Design review of a minibinder against a Glomeraceae myb-type protein

The starting design is an 84-residue minibinder with two helices, and the model cannot place it on its target with any confidence. That target is an HTH myb-type domain-containing protein from Glomeraceae, and the sequence used may be a single domain of it. All structures and outcomes here are predicted rather than measured, so real binding may differ.

Target sequence: MKKKFSPVVDSIIKRGMSKGDHQPRRFARISKCLPQYNPKQIRNRWREKLDPNLCHDPLSEREKQFIIQWISISKMKQKNDRISWVCLRHDLKTKFYITRPENVLKNYWYSRQRRLGEPAREGPSNKPAIPYLLNY

Starting design: SREERIRSLEREIATVKAEIPVLKRNLAAAKKQLARMKSSPGSKSGKAKRRIRKAESLIREQEYLLAESKQLLRQLQAQLRAVQ

Structure prediction before any mutation:
């Protein structure tokens, strides 16, 4: 179940993360002050929206090319279609020194795949092609 | 500039002031839940005692973090007075 994060809740998360070293324990500590959220929800909010190191600008063309190539190589090495967005995010940061929300990478990829895989004419192809069979 | 520092301090004070009531309400709710746990039938079982100890530990952590926020507010307010 998705929970809305208010500006005040976001400020509590940011303040808790600004203290001391960046450690996974901080998400658990923050969730104790916000019992409506578990540590995974706090971590996800931080990594997708609140971390000041996140870049929210549009993806560059070089980043887009990297994402496509990275996913293609990853699929060649694995027997399933699962994409590790955590690993892609990490490798993109290593190459470009830019930290991206994982959802931005995911949304770019699947939006691209939808555009390439769904021509405008496919909607009508769901109709039965059998009206002439019904007429004989 | 001094004016920019004043504005920055005022913004941060407003933010911490807004955080404290949320932390207080969450702490009060946790204490109320603990009281219900202690007064319920079966509260003396080993399993219930472990849940109660865990809830008490979470409350102590919330009290600590609330105290830190109150201390920060006092520090920021003192900094604002010194700049003015």
């Amino acid at each position: 179940m998705k929970k809305k994060f208010s500006p005040v809740v976001d400020s509590i998360i940011k303040r808790g993360m600004s203290k001391g070293d960046h450690q996974p324990r901080r998400f658990a500590r923050i969730s104790k002050c916000l019992p409506q959220y578990n540590p995974k929800q706090i971590r996800n909010r931080w990594r997708e929206k609140l971390d000041p190191n996140l870049c929210h600008d549009p993806l560059s063309e070089r980043e887009k090319q990297f994402i496509i190539q990275w996913i293609s190589i990853s699929k060649m090495k694995q027997k399933n279609d699962r994409i590790s967005w955590v690993c892609l995010r990490h490798d993109l940061k290593t190459k470009f020194y830019i930290t991206r929300p994982e959802n931005v990478l995911k949304n770019y990829w699947y939006s691209r795949q939808r555009r390439l895989g769904e021509p405008a004419r496919e909607g009508p192809s769901n109709k039965p092609a059998i009206p002439y069979l019904l007429n004989y | 500039s001094r004016e920019e520092r004043i504005r920055s301090l005022e913004r941060e004070i407003a933010t911490v002031k807004a955080e404290i009531p949320v932390l207080k309400r969450n702490l009060a709710a946790a204490k109320k839940q603990l009281a219900r746990m202690k007064s319920s039938p079966g509260s003396k079982s080993g399993k219930a005692k472990r849940r109660i100890r865990k809830a008490e530990s979470l409350i102590r952590e919330q009290e600590y973090l609330l105290a830190e926020s109150k201390q920060l507010l006092r520090q920021l307010q003192a900094q604002l007075r010194a700049v003015q």

Every mutation is made in the binder, and each round is compared with the parent sequence, meaning the best design up to that point.

Round 1 changes L to D at position 72, in the second helix, and computed binding goes up. With leucine there is no reliable placement to inspect, whereas the aspartate forms salt bridges with the target's R15 and K19. A carboxylate complements these basic side chains as leucine cannot, and probably helps settle the binder into one orientation. D72 is carried forward.

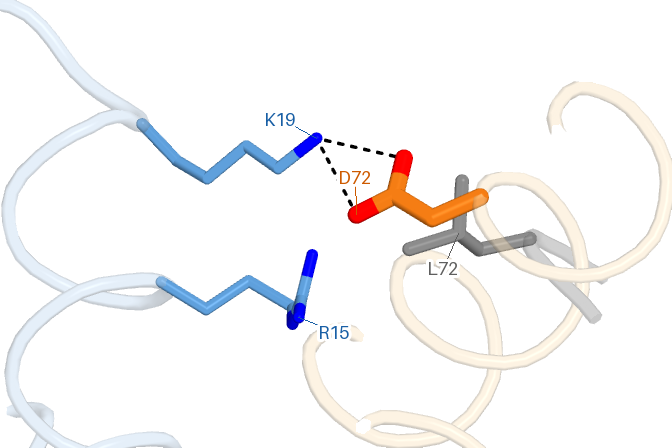
L to D at position 72 beside target R15 and K19, with the old side chain gray, the new one orange and target residues blue. Only one of the repeated predictions is pictured each time, with dashes for its possible hydrogen bonds; the text goes by what most predictions agree on, which may be fewer bonds.

Round 2, V to E at position 22 in the first helix, is predicted to diminish binding greatly. The valine rests against the target's I12, and with glutamate the model no longer finds a convincing complex. The likely cost is that of putting a charge against a hydrocarbon side chain, which offers nothing to replace the water it sheds. V22 stays.

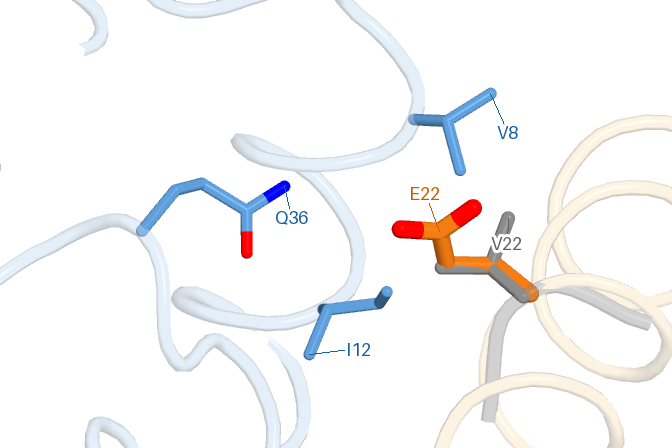
V to E at position 22, with target V8, I12 and Q36.

In round 3, E to R at position 19 sends computed binding sharply down. The binder's E19 hydrogen bonds to target S11, lies against S11, I12 and R15, and forms a salt bridge with R15. The arginine variant cannot be placed reliably. A longer, positive side chain may both crowd this spot and repel R15, and the mutation is dropped.

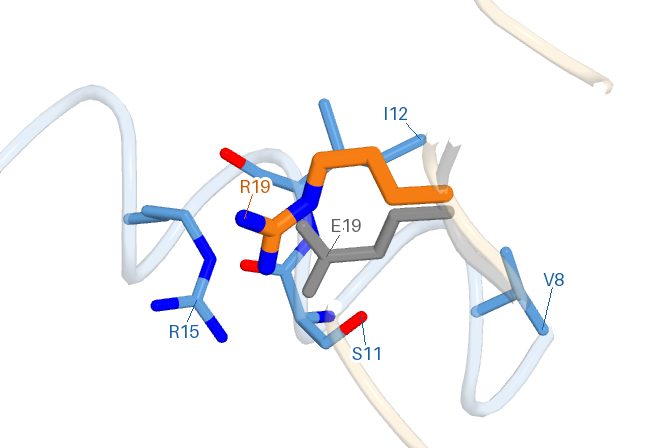
E to R at position 19, laid onto the parent's pose, with target V8, S11, I12 and R15.

Round 4 tries E to D at position 19, and the modelled interface deteriorates, though less than with arginine. The placement again becomes uncertain. Aspartate keeps the negative charge but is one methylene shorter, so it may fail to span the target's S11, I12 and R15 as glutamate does. Charge alone appears insufficient, and the parent sequence keeps E19.

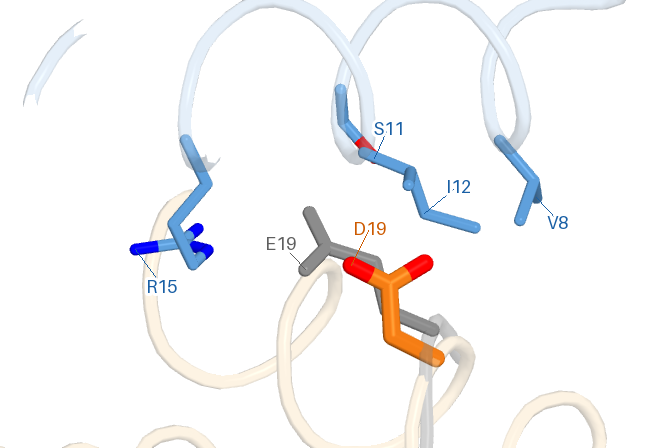
E to D at position 19, overlaid on the parent's pose, near target V8, S11, I12 and R15.

The mutation in round 5, L to E at position 65, is predicted to be harmful. Leucine on the second helix touches the target's C33, while glutamate leaves the binder without a dependable orientation. Cysteine is a fairly nonpolar neighbour, and a carboxylate probably suits it poorly, even on a target with many basic residues. The parent sequence is unchanged.

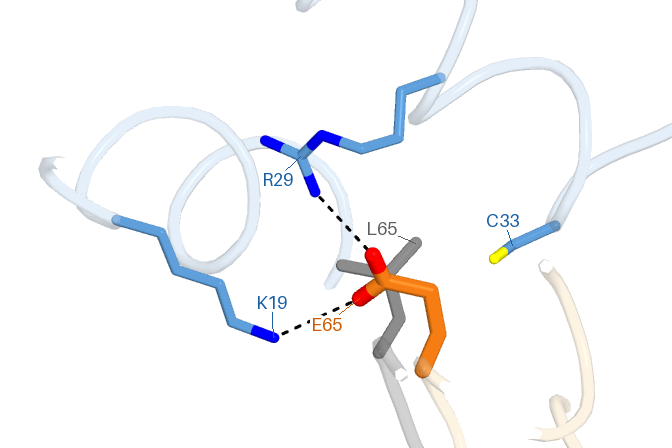
L to E at position 65, with target K19, R29 and C33.

Round 6 changes N to I at position 26 and leaves computed binding about level. Asparagine hydrogen bonds to the backbone of target C33 and sits against C33 and P35. Isoleucine keeps that packing without the hydrogen bond. Elsewhere, binder E12 gains a salt bridge to target R15, while binder L23, E61 and E68 lose touch with target C33, R29 and K19, respectively. Gains and losses may cancel, and N26 is retained.

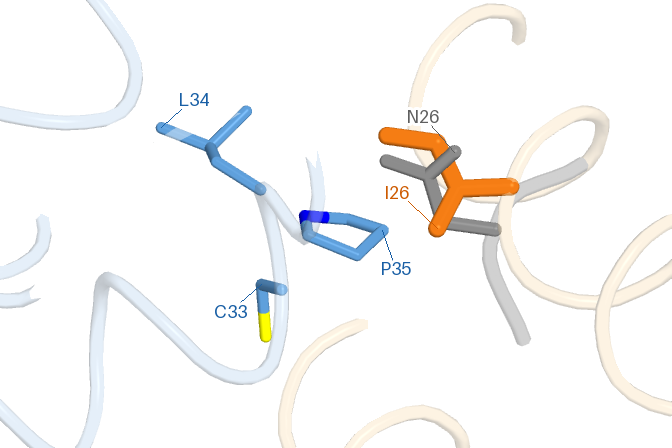
N to I at position 26, beside target C33, L34 and P35.

Round 7, L to V at position 65, is predicted to boost binding greatly. Valine contacts the target's C33 just as leucine does, and the only other change is that binder L23 loses its contact with C33. These contacts do not explain so large a gain. One possibility, consistent with the glutamate result, is that the position prefers a compact nonpolar side chain. V65 joins D72 in the parent sequence.

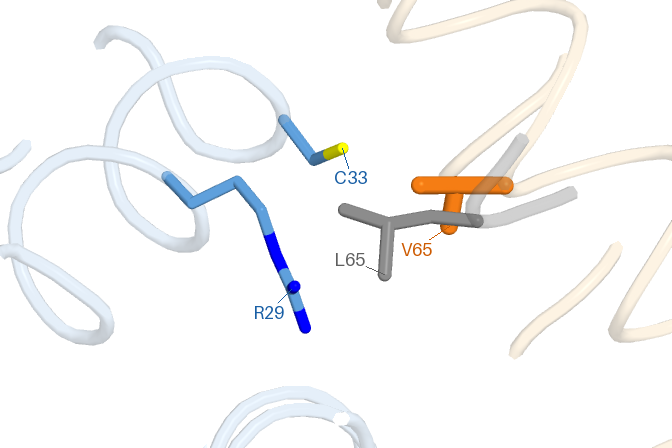
L to V at position 65, with target R29 and C33.

In round 8, E to I at position 19 is predicted to be harmless, with no clear gain. In the parent sequence, E19 now touches target V8 as well as S11, I12 and R15. Isoleucine still covers S11, I12 and R15 but gives up V8, the hydrogen bond and the salt bridge, and binder L23 shifts from target I12 to C33. Well-fitted packing can apparently stand in for the polar contacts here. E19 remains.

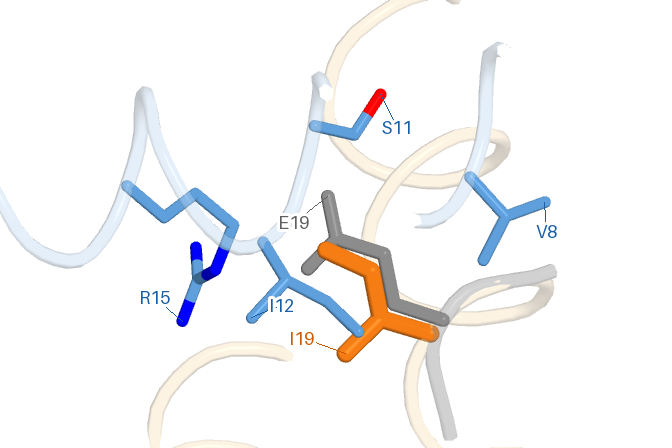
E to I at position 19, among target V8, S11, I12 and R15.

With V to D at position 16 in round 9, the modelled interface deteriorates badly. Valine only grazes the target's R15, yet with aspartate the model loses confidence in the whole arrangement. So light a contact does not account for the loss, although aspartate's low helix propensity or repulsion from the binder's nearby E12 and E19 could contribute. The valine is kept.

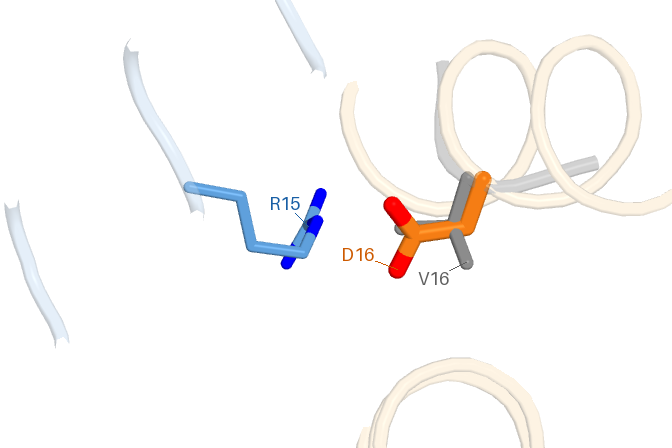
V to D at position 16, laid onto the parent's pose, with target R15.

Round 10 swaps R to K at position 25, and computed binding is essentially unchanged. Neither side chain makes a lasting contact with the target. Both are long, positive and comfortable in a helix, which probably explains why the exchange matters so little. The parent sequence keeps R25.

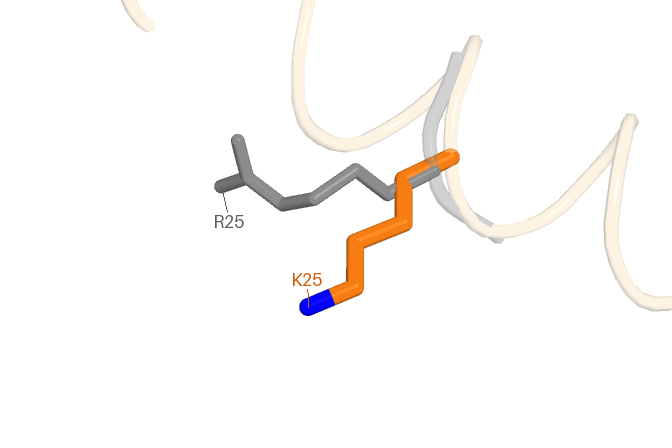
R to K at position 25, with no target residue close enough to be drawn.

Round 11 makes the mutation N to G at position 26, and computed binding goes far down. Asparagine's hydrogen bond to the backbone of target C33 and its contact with P35 give way to a faint brush with C33. Binder L23 regains C33, to no avail. Since isoleucine is tolerated here in an earlier parent sequence, lost bulk or glycine's tendency to loosen a helix is a likelier cause than the missing hydrogen bond alone. N26 stays.

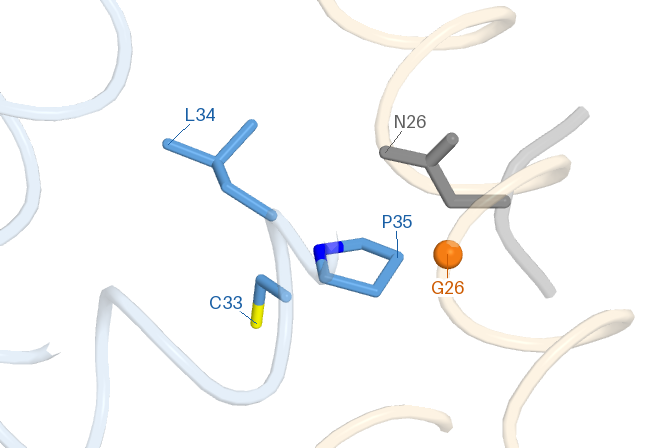
N to G at position 26, next to target C33, L34 and P35.

E to L at position 19, in round 12, is predicted to be very harmful. Glutamate's contacts with target V8, S11, I12 and R15 are replaced by a complex too uncertain to read. Leucine and isoleucine are isomers, so hydrophobicity hardly explains their different results. Shape may, because isoleucine branches closer to the backbone, but the contacts cannot confirm this. The mutation is set aside.

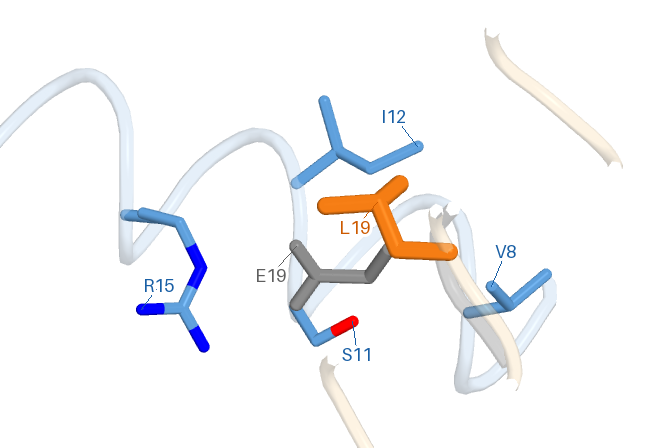
E to L at position 19, overlaid on the parent's pose, with target V8, S11, I12 and R15.

Round 13 changes S to D at position 69 and is predicted to diminish binding severely. Serine makes only marginal contact with target R15, and the aspartate variant has no trustworthy placement. The larger, charged group may fit badly or repel the binder's own E68 and D72. As at position 16, being near R15 does not seem to make an acid welcome. S69 is retained.

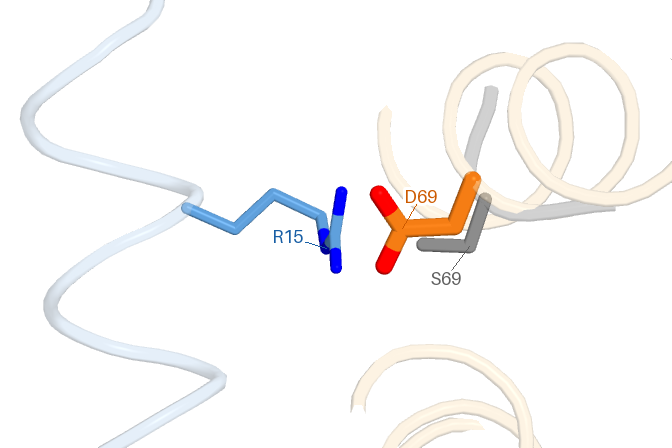
S to D at position 69, laid onto the parent's pose, beside target R15.

In round 14, E to S at position 19 brings computed binding down steeply. Serine touches only target I12, losing glutamate's contacts with V8, S11 and R15, and binder V22 also comes away from I12. Binder E12 gains a salt bridge to R15 and D72 leans against it, but these do not compensate. Serine is probably too small to fill the site, so E19 stays.

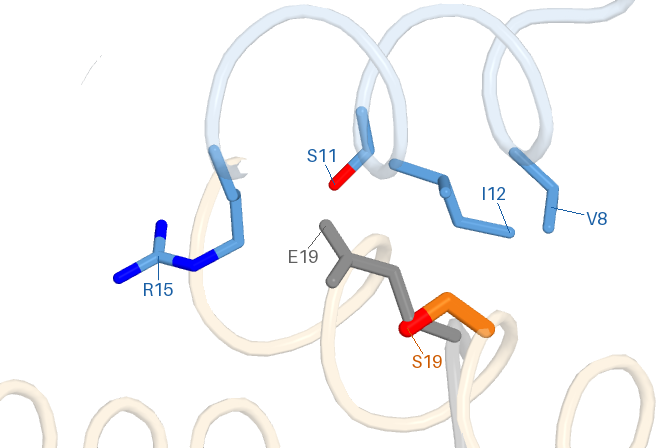
E to S at position 19, with target V8, S11, I12 and R15.

Round 15 introduces Q to D at position 62, and the modelled interface deteriorates greatly. Glutamine hydrogen bonds to the backbone of target K32 and lies against C33, whereas aspartate leaves the binder's position unresolved. Aspartate is shorter and, when charged, has no side-chain hydrogen to donate, so it probably cannot reproduce that grip. The parent sequence keeps Q62.

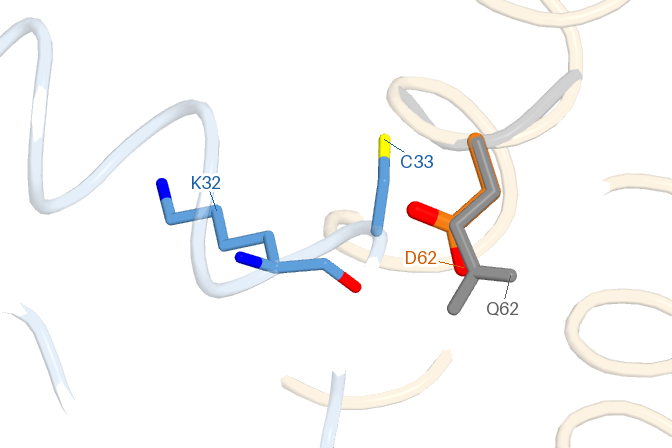
Q to D at position 62, overlaid on the parent's pose, near target K32 and C33.

With L to S at position 58 in round 16, the modelled interface improves. Both side chains contact the target's K32, so the differences lie elsewhere: binder E12 gains a salt bridge to target R15, L23 regains target C33, and Q62 now nestles against K32. The smaller residue may let the binder seat more closely. S58 is carried forward.

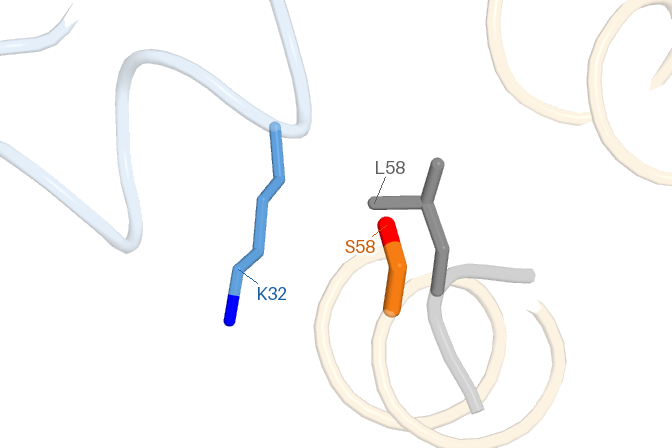
L to S at position 58, beside target K32.

The best design in the series combines L to D at position 72, L to V at position 65 and L to S at position 58. Its computed binding is far above that of the start, and its interface is predicted with confidence.

Final design: SREERIRSLEREIATVKAEIPVLKRNLAAAKKQLARMKSSPGSKSGKAKRRIRKAESSIREQEYVLAESKQDLRQLQAQLRAVQ

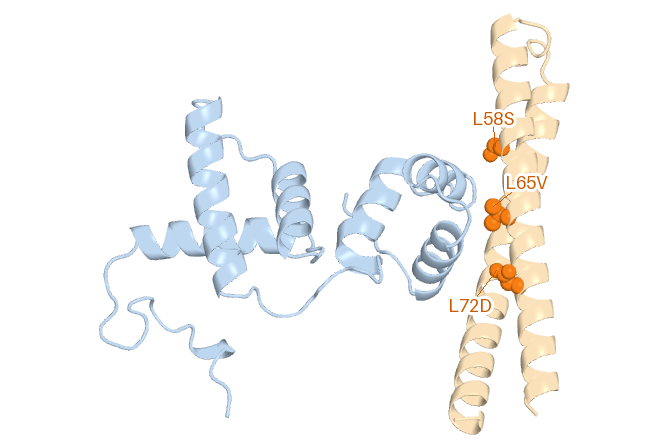
The whole final complex, with the target pale blue, the binder pale orange and the side chains that differ from the start as orange spheres.

The predictions favor a binder that covers the target's V8, I12 and C33 with nonpolar side chains and meets its basic residues with precisely placed acids. On the first helix, V22 covers target V8 and I12, L23 spans I12 and C33, and V16 and E12 meet R15. Position 19 does best with glutamate or isoleucine, both of which reach target S11, I12 and R15. Position 26 appears to need enough side chain to reach target P35, which asparagine and isoleucine both supply.

On the second helix, the predictions favor aspartate at 72 for target R15 and K19, valine at 65 against R29 and C33, glutamine at 62 for the K32 backbone, and serine over leucine at 58. Binder E61 pairs with target K32 and E68 touches K19, though these, like E12 and L23, are untested by mutation. The changes to avoid, according to the model, are glutamate at 22 or 65, aspartate at 16, 62 or 69, glycine at 26, and arginine, aspartate, leucine or serine at 19. Despite this site's positive charge, an added acid is predicted to help only at position 72 among the places tried.